User: What is the target, and where does the binder sit?

Reply: It is a polyketide cyclase from Erwiniaceae, possibly one domain of it. The binder, a nanobody, is modelled against a site of strands, loops and a helix.

User: Here is the target: MLPSHVVTQTIARNWVDLYETIWKPTFFPRWAAGLSQSEMSPQGERWKTSGPAGEVLIRFTDHNPYGIMDHYVDSGLGKEVYVPMRIIANEQGAQVMITLFCDSLTSEAHFAEDIAAVERDLQTLNQLMTG

And the starting nanobody: QVQLQESGGGLVEAGGSLRLSCLGSGLGSGLNDMGWFRQAPGKEREFVASISVYDGETNYADSVKGRFTISRDNAKNTVYLQMSSLKPEDTAVYYCAGRISWPFRVWGQGTQVTVSS

Backbone model:
């Protein structure tokens, strides 16, 4: 069982409206700087983009009524990293959550840097959505 | 594209030694944590050892402490795993792995280590 951290961001928009605005893979590059450095292009059931190590293939969750935006990141050789992402209602607004898992490869200092980067990405999303 | 290539696996008798190598390649390599994992048949992949490319800090699984040593050669973009006092329980496919930033992991294809009694 790995150490984990949940990054959360409240956004002052109805959660269904938010989900319907951001769920598509083509929207991710507008806010998720840590995930994608270029536009998303389809490749079968996965999507191709440029990541920090080169070409990345990402498998996204289909459109759904539950606010699930989980995705699976393959930087090569078929080994996927699970990225849980959820949107839930918070009264009249929304709460977006991303979970990070700290594997044994990752130093404590680098995990903290990862958390900070995801926090910045969600802040960018908040600014885009409430602007 | 960052790529990792393992070498040095093989058959060795219990109590013997083996040195694994992991060569990294790719434009603008940003790997800052590298390490080794292993997977025996029917078991989950488990951590073996890691090294920070930045400051050289190392970590080991309890099962290999005192027997295995991880090291790096930054000029060659290579990470090594020196395995000593090998046991049949060390038999597995050994995978090199690297970290750039979450959620990106780069994996090698693996090299088989078989320790006979």
């Amino acid at each position: 069982m790995l150490p984990s951290h949940v990054v959360t961001q409240t956004i002052a928009r109805n959660w269904v409206d938010l989900y319907e605005t951001i769920w598509k893979p083509t929207f991710f590059p507008r806010w998720a700087a840590g995930l994608s450095q270029s536009e998303m292009s389809p490749q079968g059931e996965r999507w191709k983009t440029s990541g920090p190590a080169g070409e990345v293939l990402i498998r996204f969750t289909d459109h759904n009524p539950y606010g699930i935006m989980d995705h699976y990141v393959d930087s090569g050789l078929g080994k996927e990293v699970y990225v849980p992402m959820r949107i839930i209602a918070n009264e009249q607004g929304a709460q977006v959550m991303i979970t990070l898992f700290c594997d044994s490869l990752t130093s404590e200092a680098h995990f903290a840097e990862d958390i900070a980067a995801v926090e910045r990405d969600l802040q960018t999303l908040n600014q885009l959505m409430t602007g | 594209q960052v790529q990792l290539q393992e070498s040095g696996g093989g058959l060795v008798e219990a109590g013997g030694s083996l040195r694994l190598s992991c060569l990294g390649s790719g434009l603008g390599s940003g790997l800052n944590d590298m390490g080794w994992f292993r997977q025996a048949p029917g078991k989950e992949r488990e951590f073996v050892a890691s090294i920070s490319v930045y400051d050289g800090e190392t970590n080991y699984a309890d099962s290999v402490k005192g027997r295995f040593t991880i090291s790096r050669d930054n000029a060659k973009n290579t990470v090594y795993l020196q395995m000593s006092s090998l046991k049949p329980e060390d038999t597995a496919v050994y995978y090199c792995a690297g970290r750039i930033s979450w959620p990106f992991r780069v994996w090698g294809q693996g090299t088989q280590v078989t320790v006979s009694s």

How should I read the results?

Reply: All structures and binding outcomes here are computed, not measured. Numbering is sequential along each chain, without an antibody scheme. Each trial is compared with the baseline, the best design so far.

User: What does D33L do in the binder's CDR1?

Reply: It is predicted to weaken binding greatly. Leucine still lies against target L105 and H110 but cannot make aspartate's hydrogen bond to H110, suggesting that this polar contact matters.

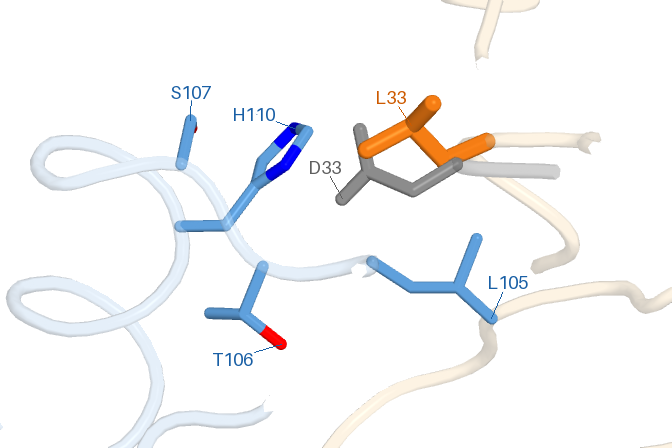
D33L beside target L105, S107 and H110, with the old side chain gray, the new one orange and target residues blue. Only one of the repeated predictions is pictured each time, with dashes for its possible hydrogen bonds; the discussion ignores those that don't recur across predictions.

User: And D33H with R99S, F104Y and R105K in CDR3?

Reply: Together they bring a large predicted loss. H33 bonds to the target's backbone instead of H110, and S99 gives up arginine's salt bridge to target D114. Y104 gains a backbone hydrogen bond but leaves target V73, while K105 keeps the salt bridge to target D103. No single replacement can be blamed.

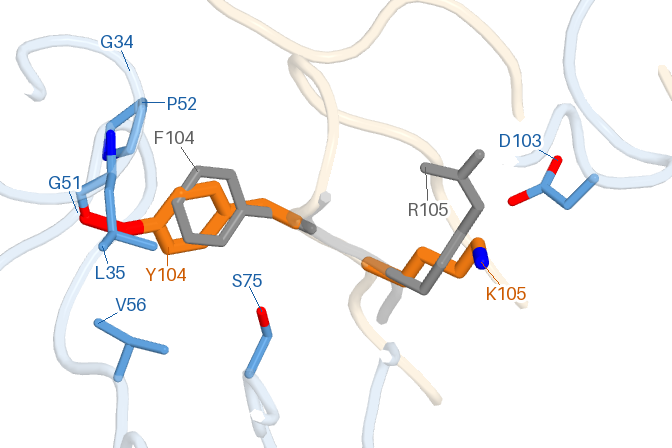
F104Y and R105K with target L35, P52, V56 and D103.

User: What about D33F and P103W?

Reply: The pair is far inferior by the score. No reliable binding pose emerges, so the new contacts are unknown. In the baseline, the binder's P103 nestles against target V73, V81 and V83, where tryptophan may be too bulky, though D33F also removes a hydrogen-bonding side chain.

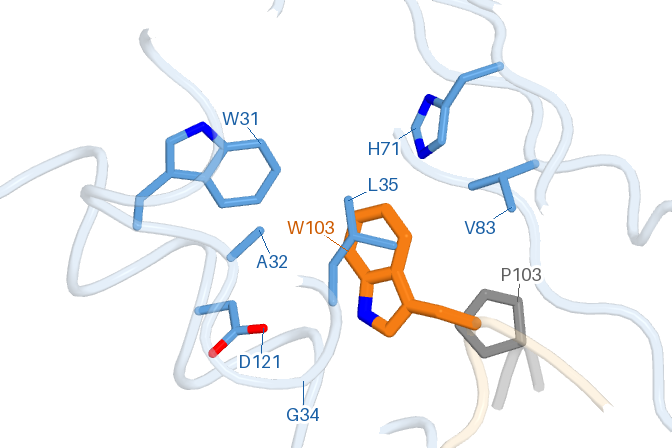
P103W with target W31, L35, H71 and V83.

User: Does S101G in CDR3 matter?

Reply: Predicted binding is about the same. Serine only grazes target P52 and D114, and glycine grazes D114, so there seems little to lose.

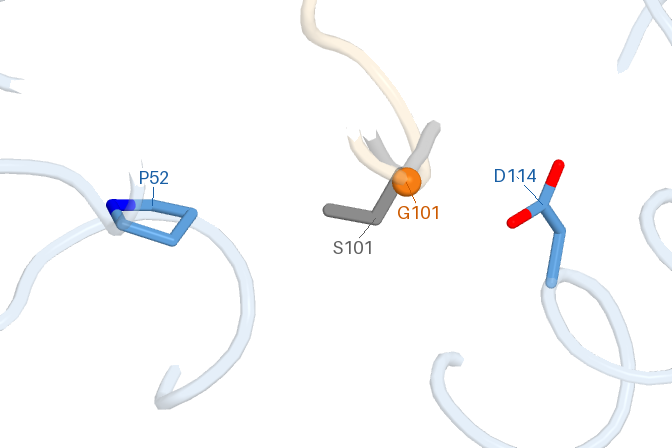
S101G with target P52 and D114.

User: And A97G, at the base of that loop?

Reply: The score is essentially unchanged. Both residues merely brush target L105, so the methyl group appears dispensable here.

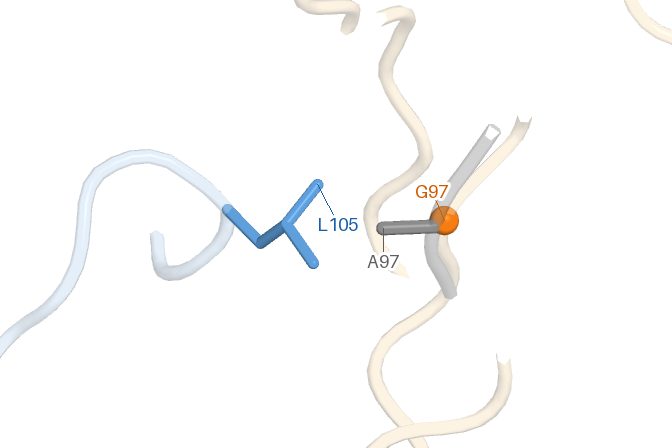
A97G with target L105.

User: How do N32S in CDR1 and R99F fare?

Reply: This design is expected to be a much weaker binder. S32 loses asparagine's contact with target H110. F99 rests against target D114 but cannot form arginine's salt bridge; leaving that carboxylate beside a nonpolar ring may contribute to the loss.

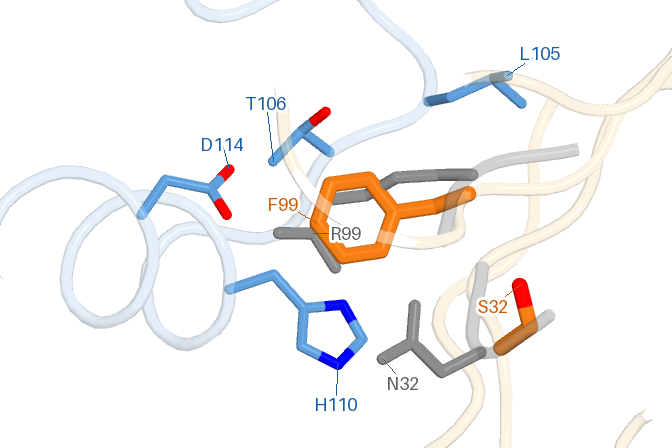
R99F and N32S with target L105, T106, H110 and D114.

User: What about R99K with its neighbor I100V?

Reply: The prediction stays about level. Lysine keeps the salt bridge to target D114 and the packing on L105, T106 and H110, so arginine itself seems unnecessary. The shorter valine retains target A53 but loses P52.

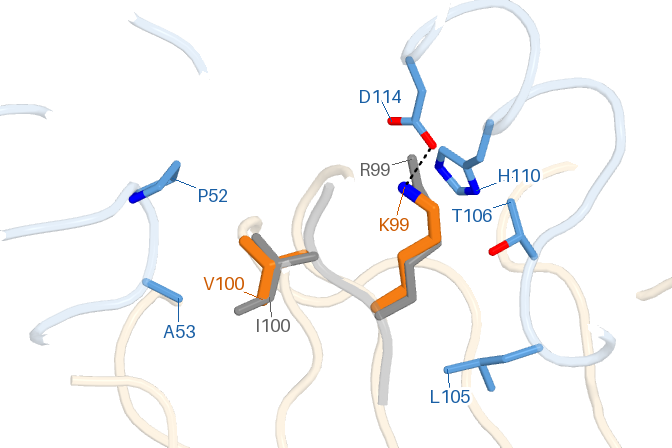
R99K and I100V with target P52, A53, H110 and D114.

User: What happens with Y54D in CDR2?

Reply: It is predicted to strengthen binding and enters the baseline. Tyrosine has no lasting target contact, whereas aspartate hydrogen-bonds to target H110, as does the backbone of binder N32 now. The imidazole plausibly favors these extra polar partners.

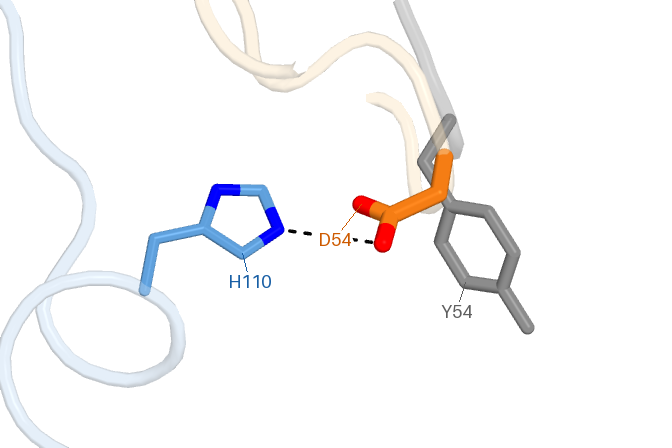
Y54D with target H110.

User: And R105G?

Reply: The result is a large predicted loss. Arginine lies against target V81 and L105 and forms a salt bridge with D103. Glycine offers only a backbone hydrogen bond to target S75, apparently a poor substitute. The binder's N-terminus also loses its contacts with target A53 and E55.

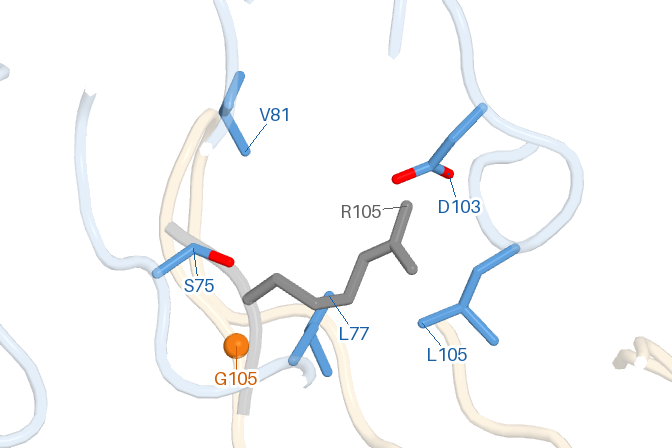
R105G with target S75, V81, D103 and L105.

User: What do S50L and N59L in CDR2 do alongside R99L and I100Q?

Reply: They are predicted to weaken binding sharply, and no dependable pose remains. Leucines can reproduce neither S50's hydrogen bond to the backbone of target S104 nor R99's salt bridge to target D114. Glutamine puts an amide where isoleucine meets target P52 and A53, while N59 has little contact to lose. Their separate effects are unknown.

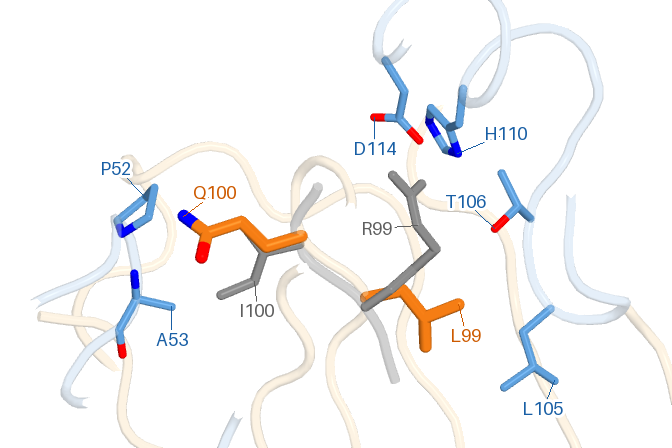
R99L and I100Q with target P52, A53, L105 and D114.

User: How about S52D in CDR2 with W102N in CDR3?

Reply: The pair is superior by the score, and both join the baseline. D52 turns a glancing contact into a hydrogen bond with target S107. N102 gives up tryptophan's packing on target V83, I98 and V118, but keeps L100 and the backbone hydrogen bond to D114. The large ring seems unnecessary in this combination, though neither replacement can be credited alone.

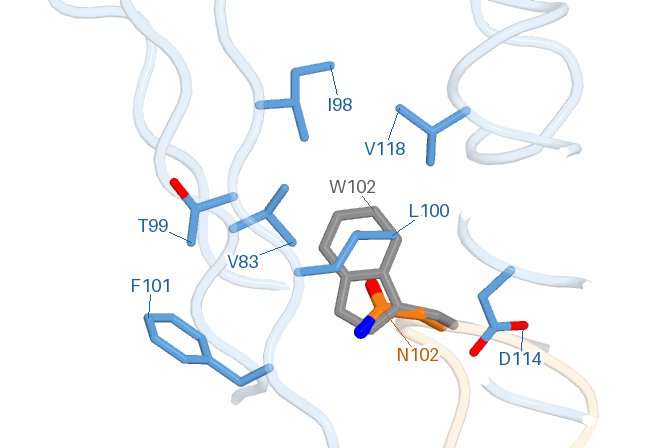
W102N with target V83, I98, L100, D114 and V118.

User: What about G30L and N32K in CDR1, plus R99H and R105K?

Reply: This is expected to be a stronger binder, and all four are carried forward. L30 adds packing on target A53, and K32 adds a salt bridge to target E113 while staying against H110. H99 hydrogen-bonds to target D114 in place of the salt bridge, and K105 preserves arginine's contacts with target V81, D103 and T106. The gain may come from adding contacts while keeping both aspartates partnered.

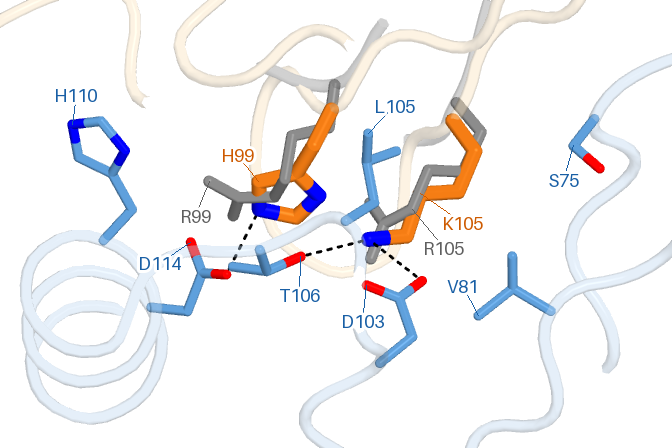
R105K and R99H with target V81, D103, T106 and D114.

User: And L30Q with D52Y?

Reply: That gives a predicted loss. Glutamine only skims target A53, where leucine packs. Tyrosine lies against target T106 and S107 but lacks aspartate's hydrogen bond to S107. Either change could be responsible.

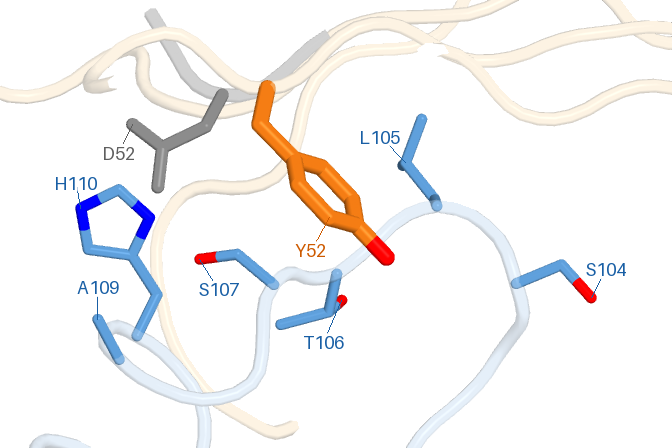
D52Y with target T106, S107 and H110.

User: What do V53L in CDR2 and S101M do?

Reply: They leave the score roughly where it is. Neither valine nor leucine holds a steady contact with the target. Methionine packs on target P52, which serine only grazes, without an evident net benefit.

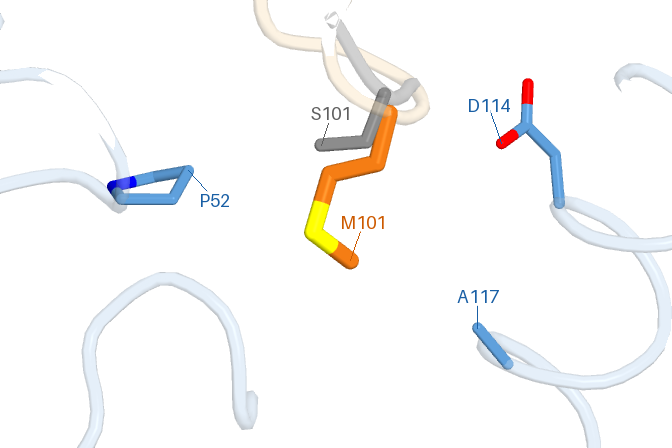
S101M with target P52, D114 and A117.

User: And S101M alone?

Reply: Predicted binding is about unchanged. Methionine again reaches target P52, while binder A97 slips off target L105. With glycine also neutral earlier, this position looks tolerant.

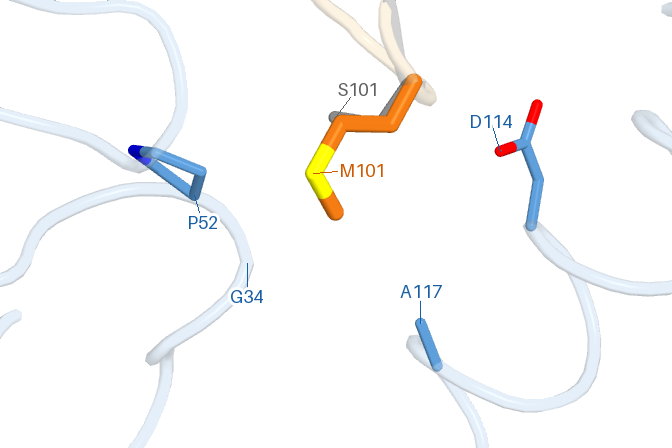
S101M with target G34, P52, D114 and A117.

User: How does G98Q in CDR3 fare?

Reply: It is inferior by the score. Both residues scarcely reach target L105, so direct contacts don't explain this. Binder L30 and A97 lose their packing on target A53 and L105, respectively, perhaps because the loop shifts without glycine.

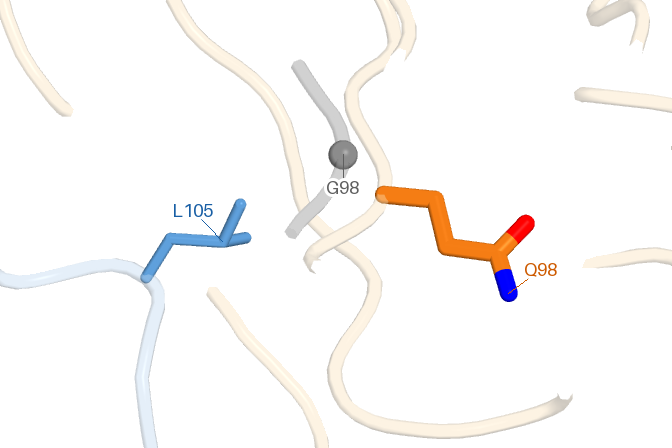
G98Q with target L105.

User: What about D33G with V106P in CDR3?

Reply: The pair is predicted to weaken binding. Glycine loses aspartate's hydrogen bonds to target H110 and the S107 backbone, and the salt bridge from binder K32 to target E113 disappears. That fits the earlier D33 replacements, but proline, which loses only a faint touch on target S75, could also distort CDR3.

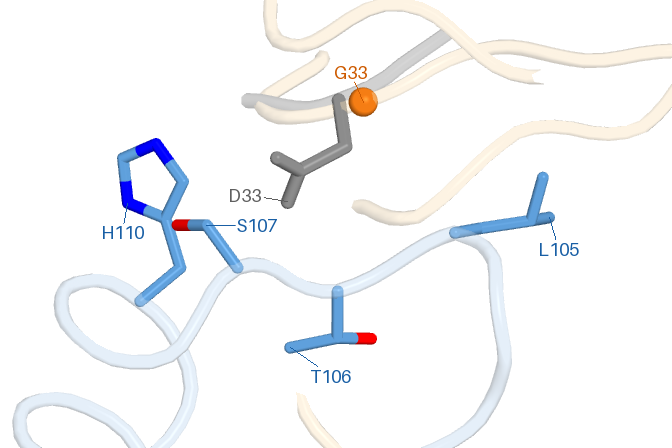
D33G with target L105, T106, S107 and H110.

User: Which design is best overall?

Reply: The one carrying G30L, N32K, S52D, Y54D, R99H, W102N and R105K. It is far superior to the start by the score, with a confidently modelled interface.

Its sequence is: QVQLQESGGGLVEAGGSLRLSCLGSGLGSLLKDMGWFRQAPGKEREFVASIDVDDGETNYADSVKGRFTISRDNAKNTVYLQMSSLKPEDTAVYYCAGHISNPFKVWGQGTQVTVSS

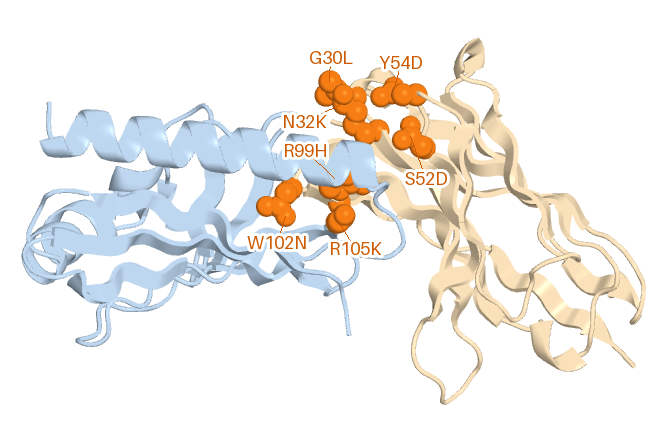
The final complex, with the target pale blue, the binder pale orange and side chains that differ from the start as orange spheres.

User: What does this target want from a binder?

Reply: The predictions favor short polar partners around target S107 and H110, supplied by aspartates at binder positions 33, 52 and 54. Only 33 and 54 have support from single replacements. The target's acids favor positive or hydrogen-bonding side chains: lysine or arginine at binder 105 for D103, arginine, lysine or histidine at 99 for D114, and possibly lysine at 32 for E113.

Nonpolar packing comes from binder P103 and F104 against target L35, V56, V73, V81 and V83, and from L30 and I100 against target A53. Binder position 101 is permissive, and 102 need not be aromatic.

The predictions disfavor replacing binder D33, removing the side chain at 105 or putting glutamine at 98. On evidence from combined replacements only, they also argue against nonpolar residues at 99 and a bulky one at 103.